# Mutating a nanobody against a helix-turn-helix regulator

The target is a helix-turn-helix transcriptional regulator from Psychrosphaera.

Target sequence: MMLLINPDHLSKREKEVYSHIIQGRSQKEIADKLYICIRTVKFHCGNIYQKLKVKNKIDLIKQINLMEQSDIKQIRIAESGPKFR

Starting nanobody, numbered sequentially along the chain: QVQLQESGGGLVQAGGSLRLSCAASGSISGIYSEGWYRQAPGKEREFVAGINIFAGDRYADSVKGRFTISRDNAKNTVYLQMNSLKPEDTAVYYCAVFAPVRSRSGGGPLQFYRYWGQGTQVTVSS

All structures and mutation effects here come from computation, and none has been measured.

## Step 1: I53W, G107A and G108P

The starting design is the first reference. What comes of enlarging I53 in CDR2 and replacing two CDR3 glycines?

Prediction: The trio is computed to be unfavorable and is dropped. W53 adds target Q23 to the G24 contact of I53. Both glycines grazed the target; now A107 has no stable partner, P108 rests on target K15, and the binder shifts. No single mutation can be blamed.

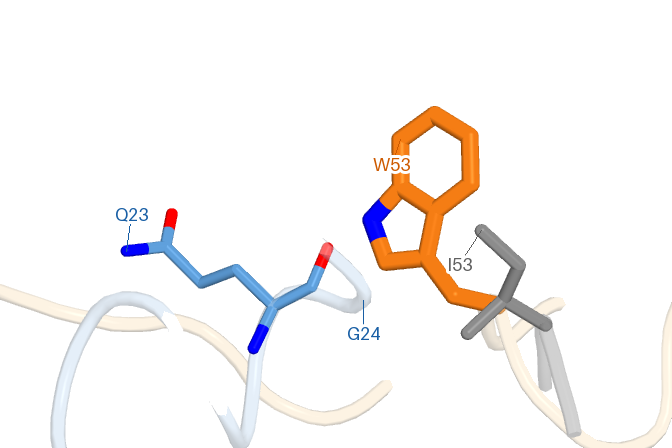
I53W beside target Q23 and G24, with the old side chain gray, the new one orange and target residues blue. Throughout, dashed lines are the polar contacts of just the one model drawn; the text counts only contacts that most of the models share.

## Step 2: S33R

How does arginine compare with serine at this CDR1 position?

Prediction: A large predicted loss. S33 hydrogen-bonds to target E68, whereas the mutant cannot be placed reliably. Arginine complements glutamate in charge, but may be too long for this spot.

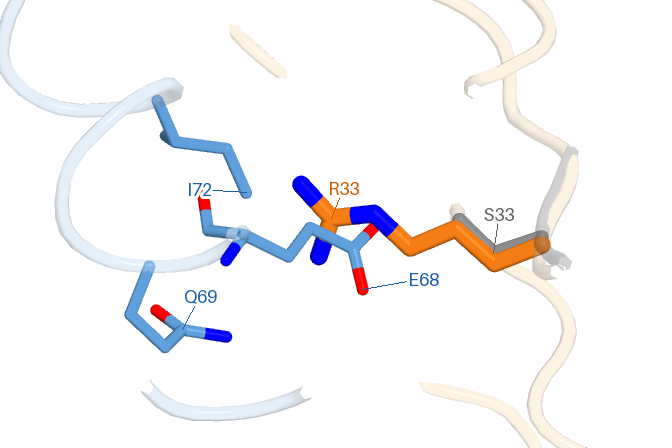
S33R overlaid on the reference pose, near target E68, Q69 and I72.

## Step 3: R114A

What happens when this CDR3 arginine is trimmed to alanine?

Prediction: It is expected to hurt badly. R114 forms salt bridges with target E68 and D71, and the mutant has no dependable pose. Alanine probably leaves this acidic patch without a countercharge.

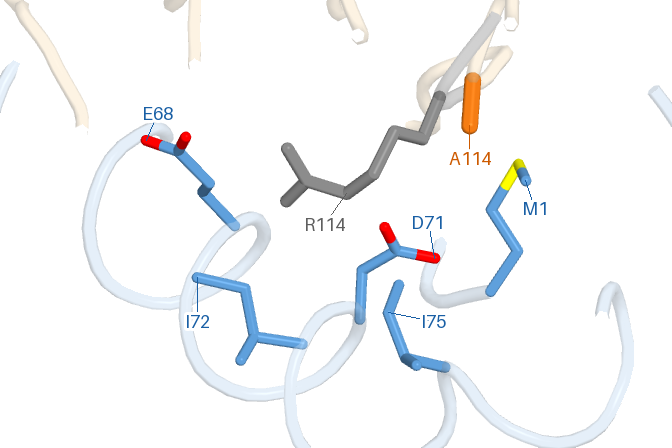
R114A overlaid on the reference pose, with target E68, D71, I72 and I75.

## Step 4: Y32S

Can serine stand in for tyrosine in CDR1?

Prediction: The mutant is predicted to bind far worse. Y32 lies against target I22, I61, I64 and N65 and hydrogen-bonds to N65. With serine, the binding mode is uncertain. It keeps a hydroxyl but presumably lacks the reach and the ring to cover the isoleucines.

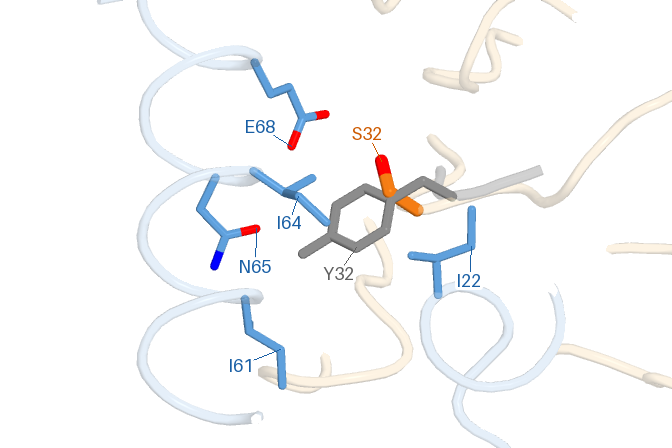
Y32S among target I22, I61, I64 and N65.

## Step 5: Y113E

What does an acid do in place of this CDR3 tyrosine?

Prediction: A predicted loss. Y113 has no lasting contact with the target and the mutant's placement is unclear, so contacts do not explain the result.

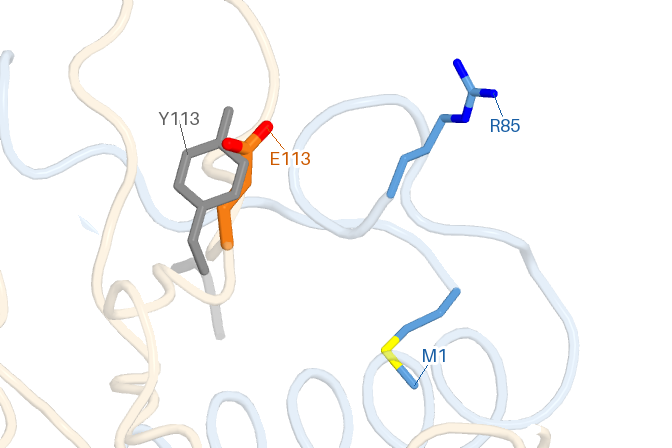
Y113E with target M1 and R85.

## Step 6: G30D, Y32R and S33P

How does CDR1 respond to two charges and a proline?

Prediction: The set is computed to be strongly unfavorable, with no trustworthy pose. G30 only brushes target S19, I22 and Q23, but the Y32 ring and the S33 hydroxyl that bonds to target E68 disappear too. Any of the three mutations could contribute.

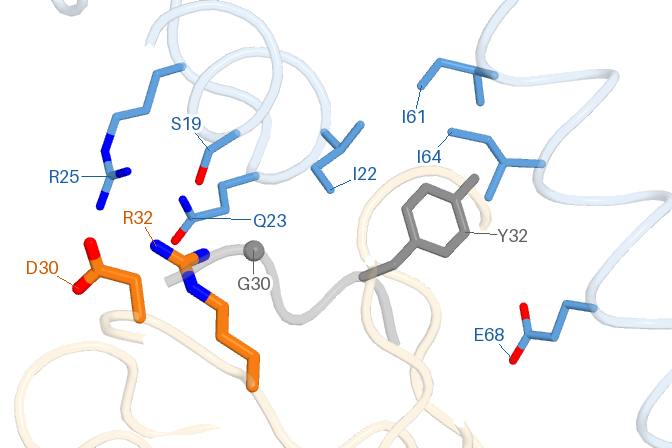
Y32R and G30D overlaid on the reference pose, near target S19, I22, Q23, I61 and I64.

## Step 7: Y32L

Does an aliphatic side chain suit binder position 32?

Prediction: Leucine is expected to hurt, though less than serine. The binder adopts a different pose, where L32 keeps only target I64 and the hydrogen bond to N65 is gone. Hydrophobicity seems to supply only part of what tyrosine offers.

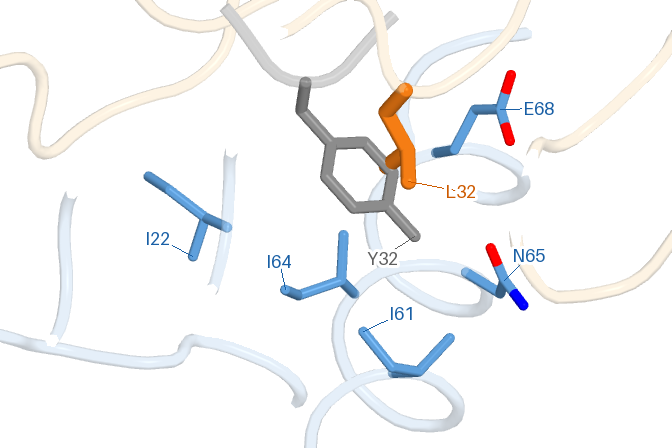
Y32L among target I22, I61, I64 and N65.

## Step 8: F98I

What if this CDR3 phenylalanine becomes isoleucine?

Prediction: The predicted loss is large. F98 presses against target M67, E68 and D71, and the mutant finds no convincing placement. A flat ring may fit this helix surface better than a shorter, branched chain.

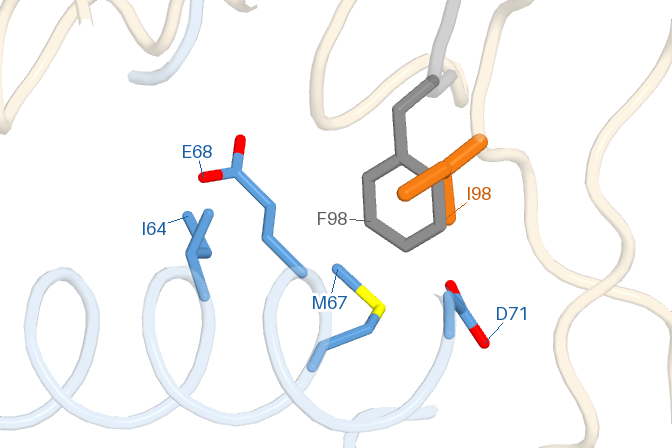
F98I facing target I64, M67, E68 and D71.

## Step 9: Y32G, F98L and R114S

What follows from shrinking three side chains across CDR1 and CDR3?

Prediction: The combination is predicted to bind much worse, and its pose is unresolved. It removes the rings that meet target I64 and M67, along with the salt bridges to E68 and D71. This agrees with the earlier single mutations, without showing each one's share.

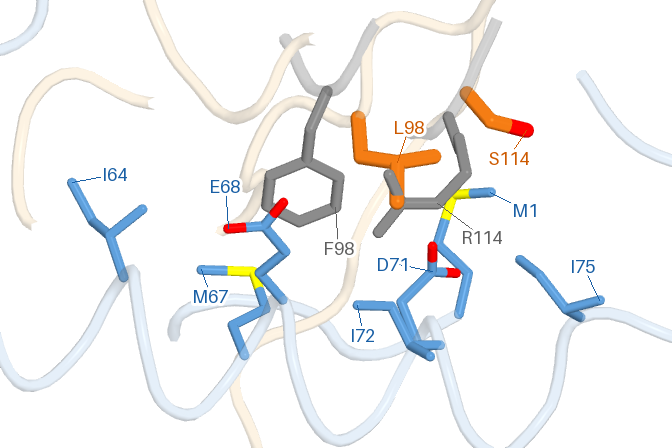
F98L and R114S overlaid on the reference pose, near target I64, M67, E68 and D71.

## Step 10: S33T

Does one extra methyl group matter at binder position 33?

Prediction: Threonine is computed to be unfavorable. It could in principle keep serine's hydrogen bond to target E68, yet no reliable complex emerges. Together with S33R, this suggests that space is tight.

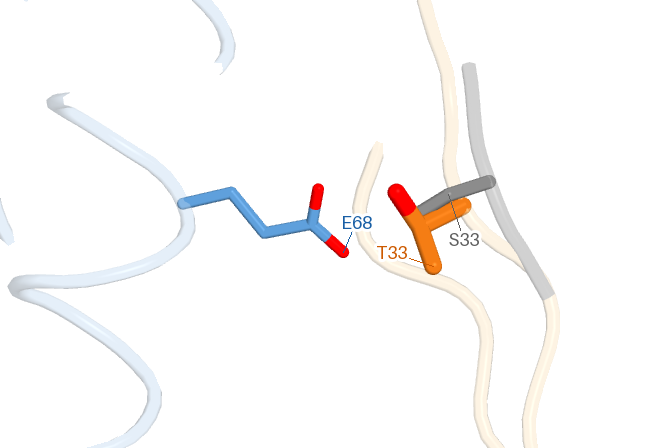
S33T overlaid on the reference pose, beside target E68.

## Step 11: N52R, I53V and G107S

How do two CDR2 mutations fare alongside a serine in CDR3?

Prediction: They are expected to hurt, so the starting design remains the reference. There, N52 skims target N65 and E68, I53 meets G24, and G107 grazes D8 and K15. The mutant's pose is too uncertain to reveal a cause.

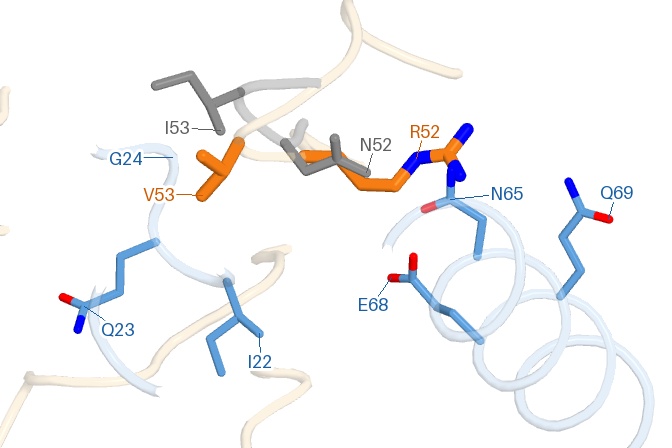
N52R and I53V near target Q23, G24, N65 and E68.

## Step 12: R102P

What does proline do in place of this CDR3 arginine?

Prediction: A predicted gain, and R102P joins the reference. Neither residue holds a steady contact with the target, but the pose adjusts and binder S103 gains a hydrogen bond to target K15. Proline may act indirectly by restricting the loop's shape.

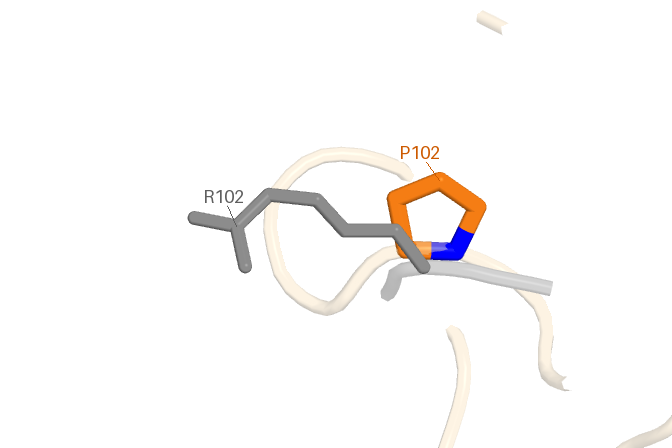
R102P, with no target residue near enough to draw.

## Step 13: P100V

With P102 in place, what if the nearby P100 becomes valine?

Prediction: This is computed to be highly unfavorable and is not kept. P100 sits against target I22, while valine only skims Y18 and I22. The binder moves, its S103 losing the bond to target K15 and its L110 leaving target L52. In this background, proline may help position CDR3.

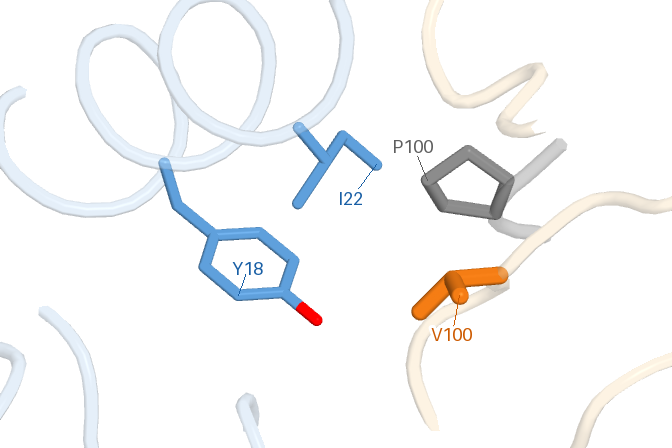
P100V beside target Y18 and I22.

## Step 14: G30F, R104S and F112A

What if CDR1 gains a ring while CDR3 gives up a ring and a charge?

Prediction: A large predicted loss, leaving the reference unchanged. F30 spreads over target P7, K15, Y18, S19 and I22, but A112 abandons the contacts of F112 with target I22, I64 and M67. Position 104 has no steady partner either way.

The shifted binder gains hydrogen bonds to target N65 and D8, while its F54, P100 and S103 lose target K57, I22 and K15, respectively. Removing F112 is a plausible cause, but is not tested alone.

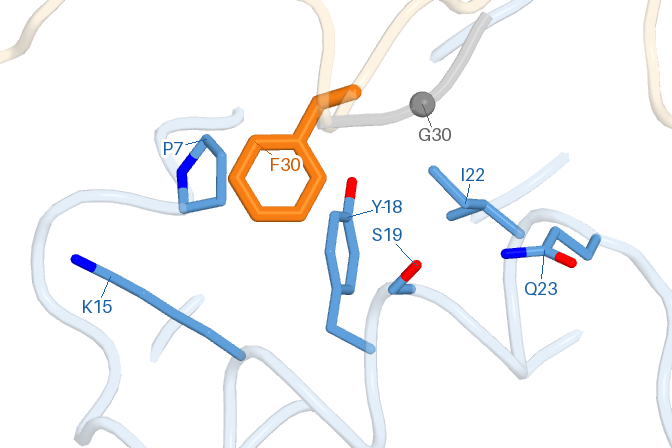
G30F among target P7, K15, Y18, S19 and I22.

## Step 15: S29D

How does aspartate fare at this CDR1 position?

Prediction: The mutant is predicted to bind worse and is set aside. The backbone hydrogen bond from S29 to target S19 fades to a glancing touch. Binder Y32 gains contact with target N65, but binder L110 loses target L52, apparently a poor trade.

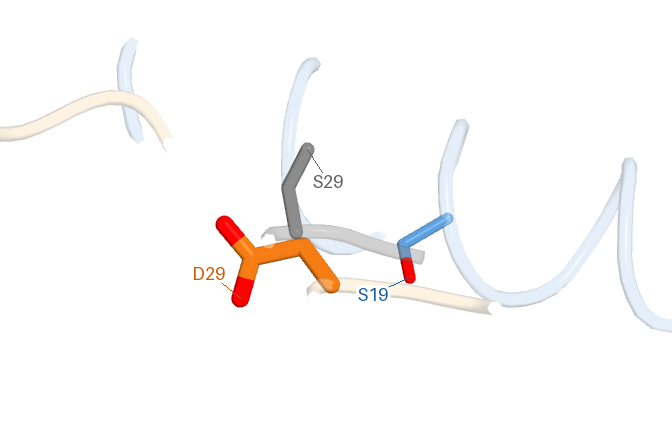
S29D beside target S19.

## Step 16: S29D, G30F and P100V

What happens when these CDR1 and CDR3 mutations arrive together?

Prediction: The trio is expected to help, and all three enter the reference. F30 settles on target I22 and Q23, which glycine only brushed. D29 has no stable contact, and V100 just grazes target I22.

As the pose shifts, binder N52 hydrogen-bonds to target N65 and E68, and binder I53 reaches Q23. In exchange, binder Y32, F98 and S103 lose target I22, D71 and K15, respectively. S29D and P100V were each predicted losses alone, so F30 may compensate for them, or the three may work jointly.

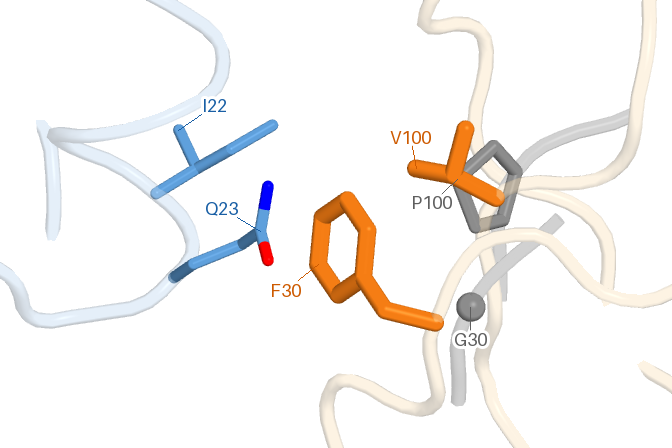
G30F and P100V near target I22 and Q23, with the previous binder overlaid on the new pose.

## Step 17: V101R

What does arginine do between V100 and P102 in CDR3?

Prediction: It is computed to be very unfavorable, so valine stays. V101 has no persistent target contact, and the mutant cannot be positioned with confidence. Contacts offer no explanation, though a change in loop shape is possible.

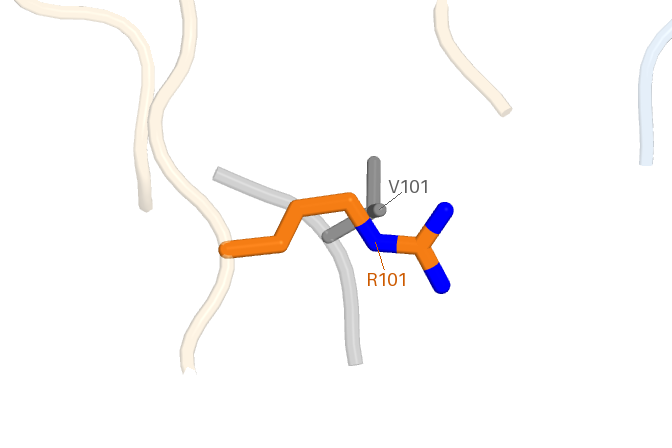
V101R, with no target residue near enough to draw.

## Step 18: F30N

How does a polar amide compare with the ring at binder position 30?

Prediction: Asparagine is predicted to bind far worse. It trades the ring's contacts with target I22 and Q23 for a hydrogen bond to S19. In the altered pose, binder D29 gains a backbone bond to target Q23 and binder I53 meets G24, but binder N52 and L110 lose their links to target N65 and S19. This supports a role for the ring's broad nonpolar surface.

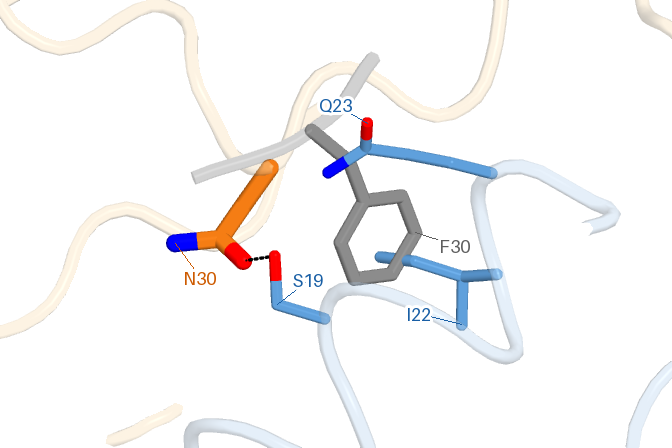
F30N near target S19, I22 and Q23, with the previous binder overlaid on the new pose.

## The design with S29D, G30F, P100V and R102P

The best design is the reference from step 16. It is predicted to bind far better than the start, with moderate confidence in the modelled interface.

Final sequence: QVQLQESGGGLVQAGGSLRLSCAASGSIDFIYSEGWYRQAPGKEREFVAGINIFAGDRYADSVKGRFTISRDNAKNTVYLQMNSLKPEDTAVYYCAVFAVVPSRSGGGPLQFYRYWGQGTQVTVSS

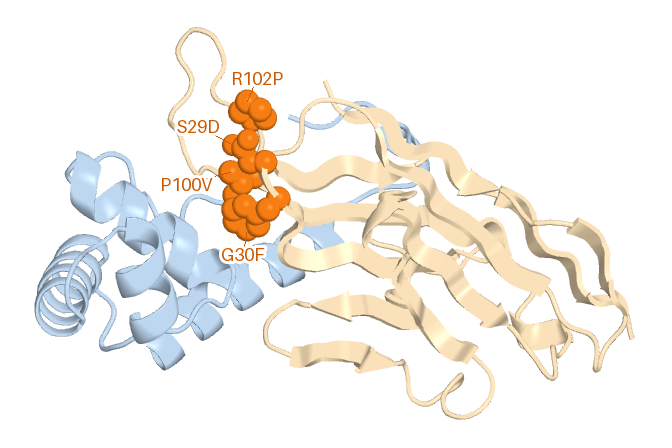
The whole final complex, with the target pale blue, the binder pale orange and side chains that differ from the start as orange spheres.

The predictions favor aromatic side chains over the target's largely nonpolar helix surfaces: binder F30 on target I22 and Q23, Y32 on I64, and F98 on M67 and E68. Binder F54 and F112 also cover target isoleucines, although neither is mutated alone.

Around target N65 and E68, they favor hydrogen bonds from binder Y32, N52 and a small S33. Arginine is preferred at binder position 114, where it forms salt bridges at the start and bonds to the backbone of target E68 in the final model. In CDR3, V101, P102 and Y113 are favored even without steady contacts.

The changes to avoid are replacing the rings at binder positions 30, 32 and 98 with smaller side chains, enlarging S33, trimming R114, and introducing V101R or Y113E. S29D and P100V are computed to be favorable only as part of the trio with G30F.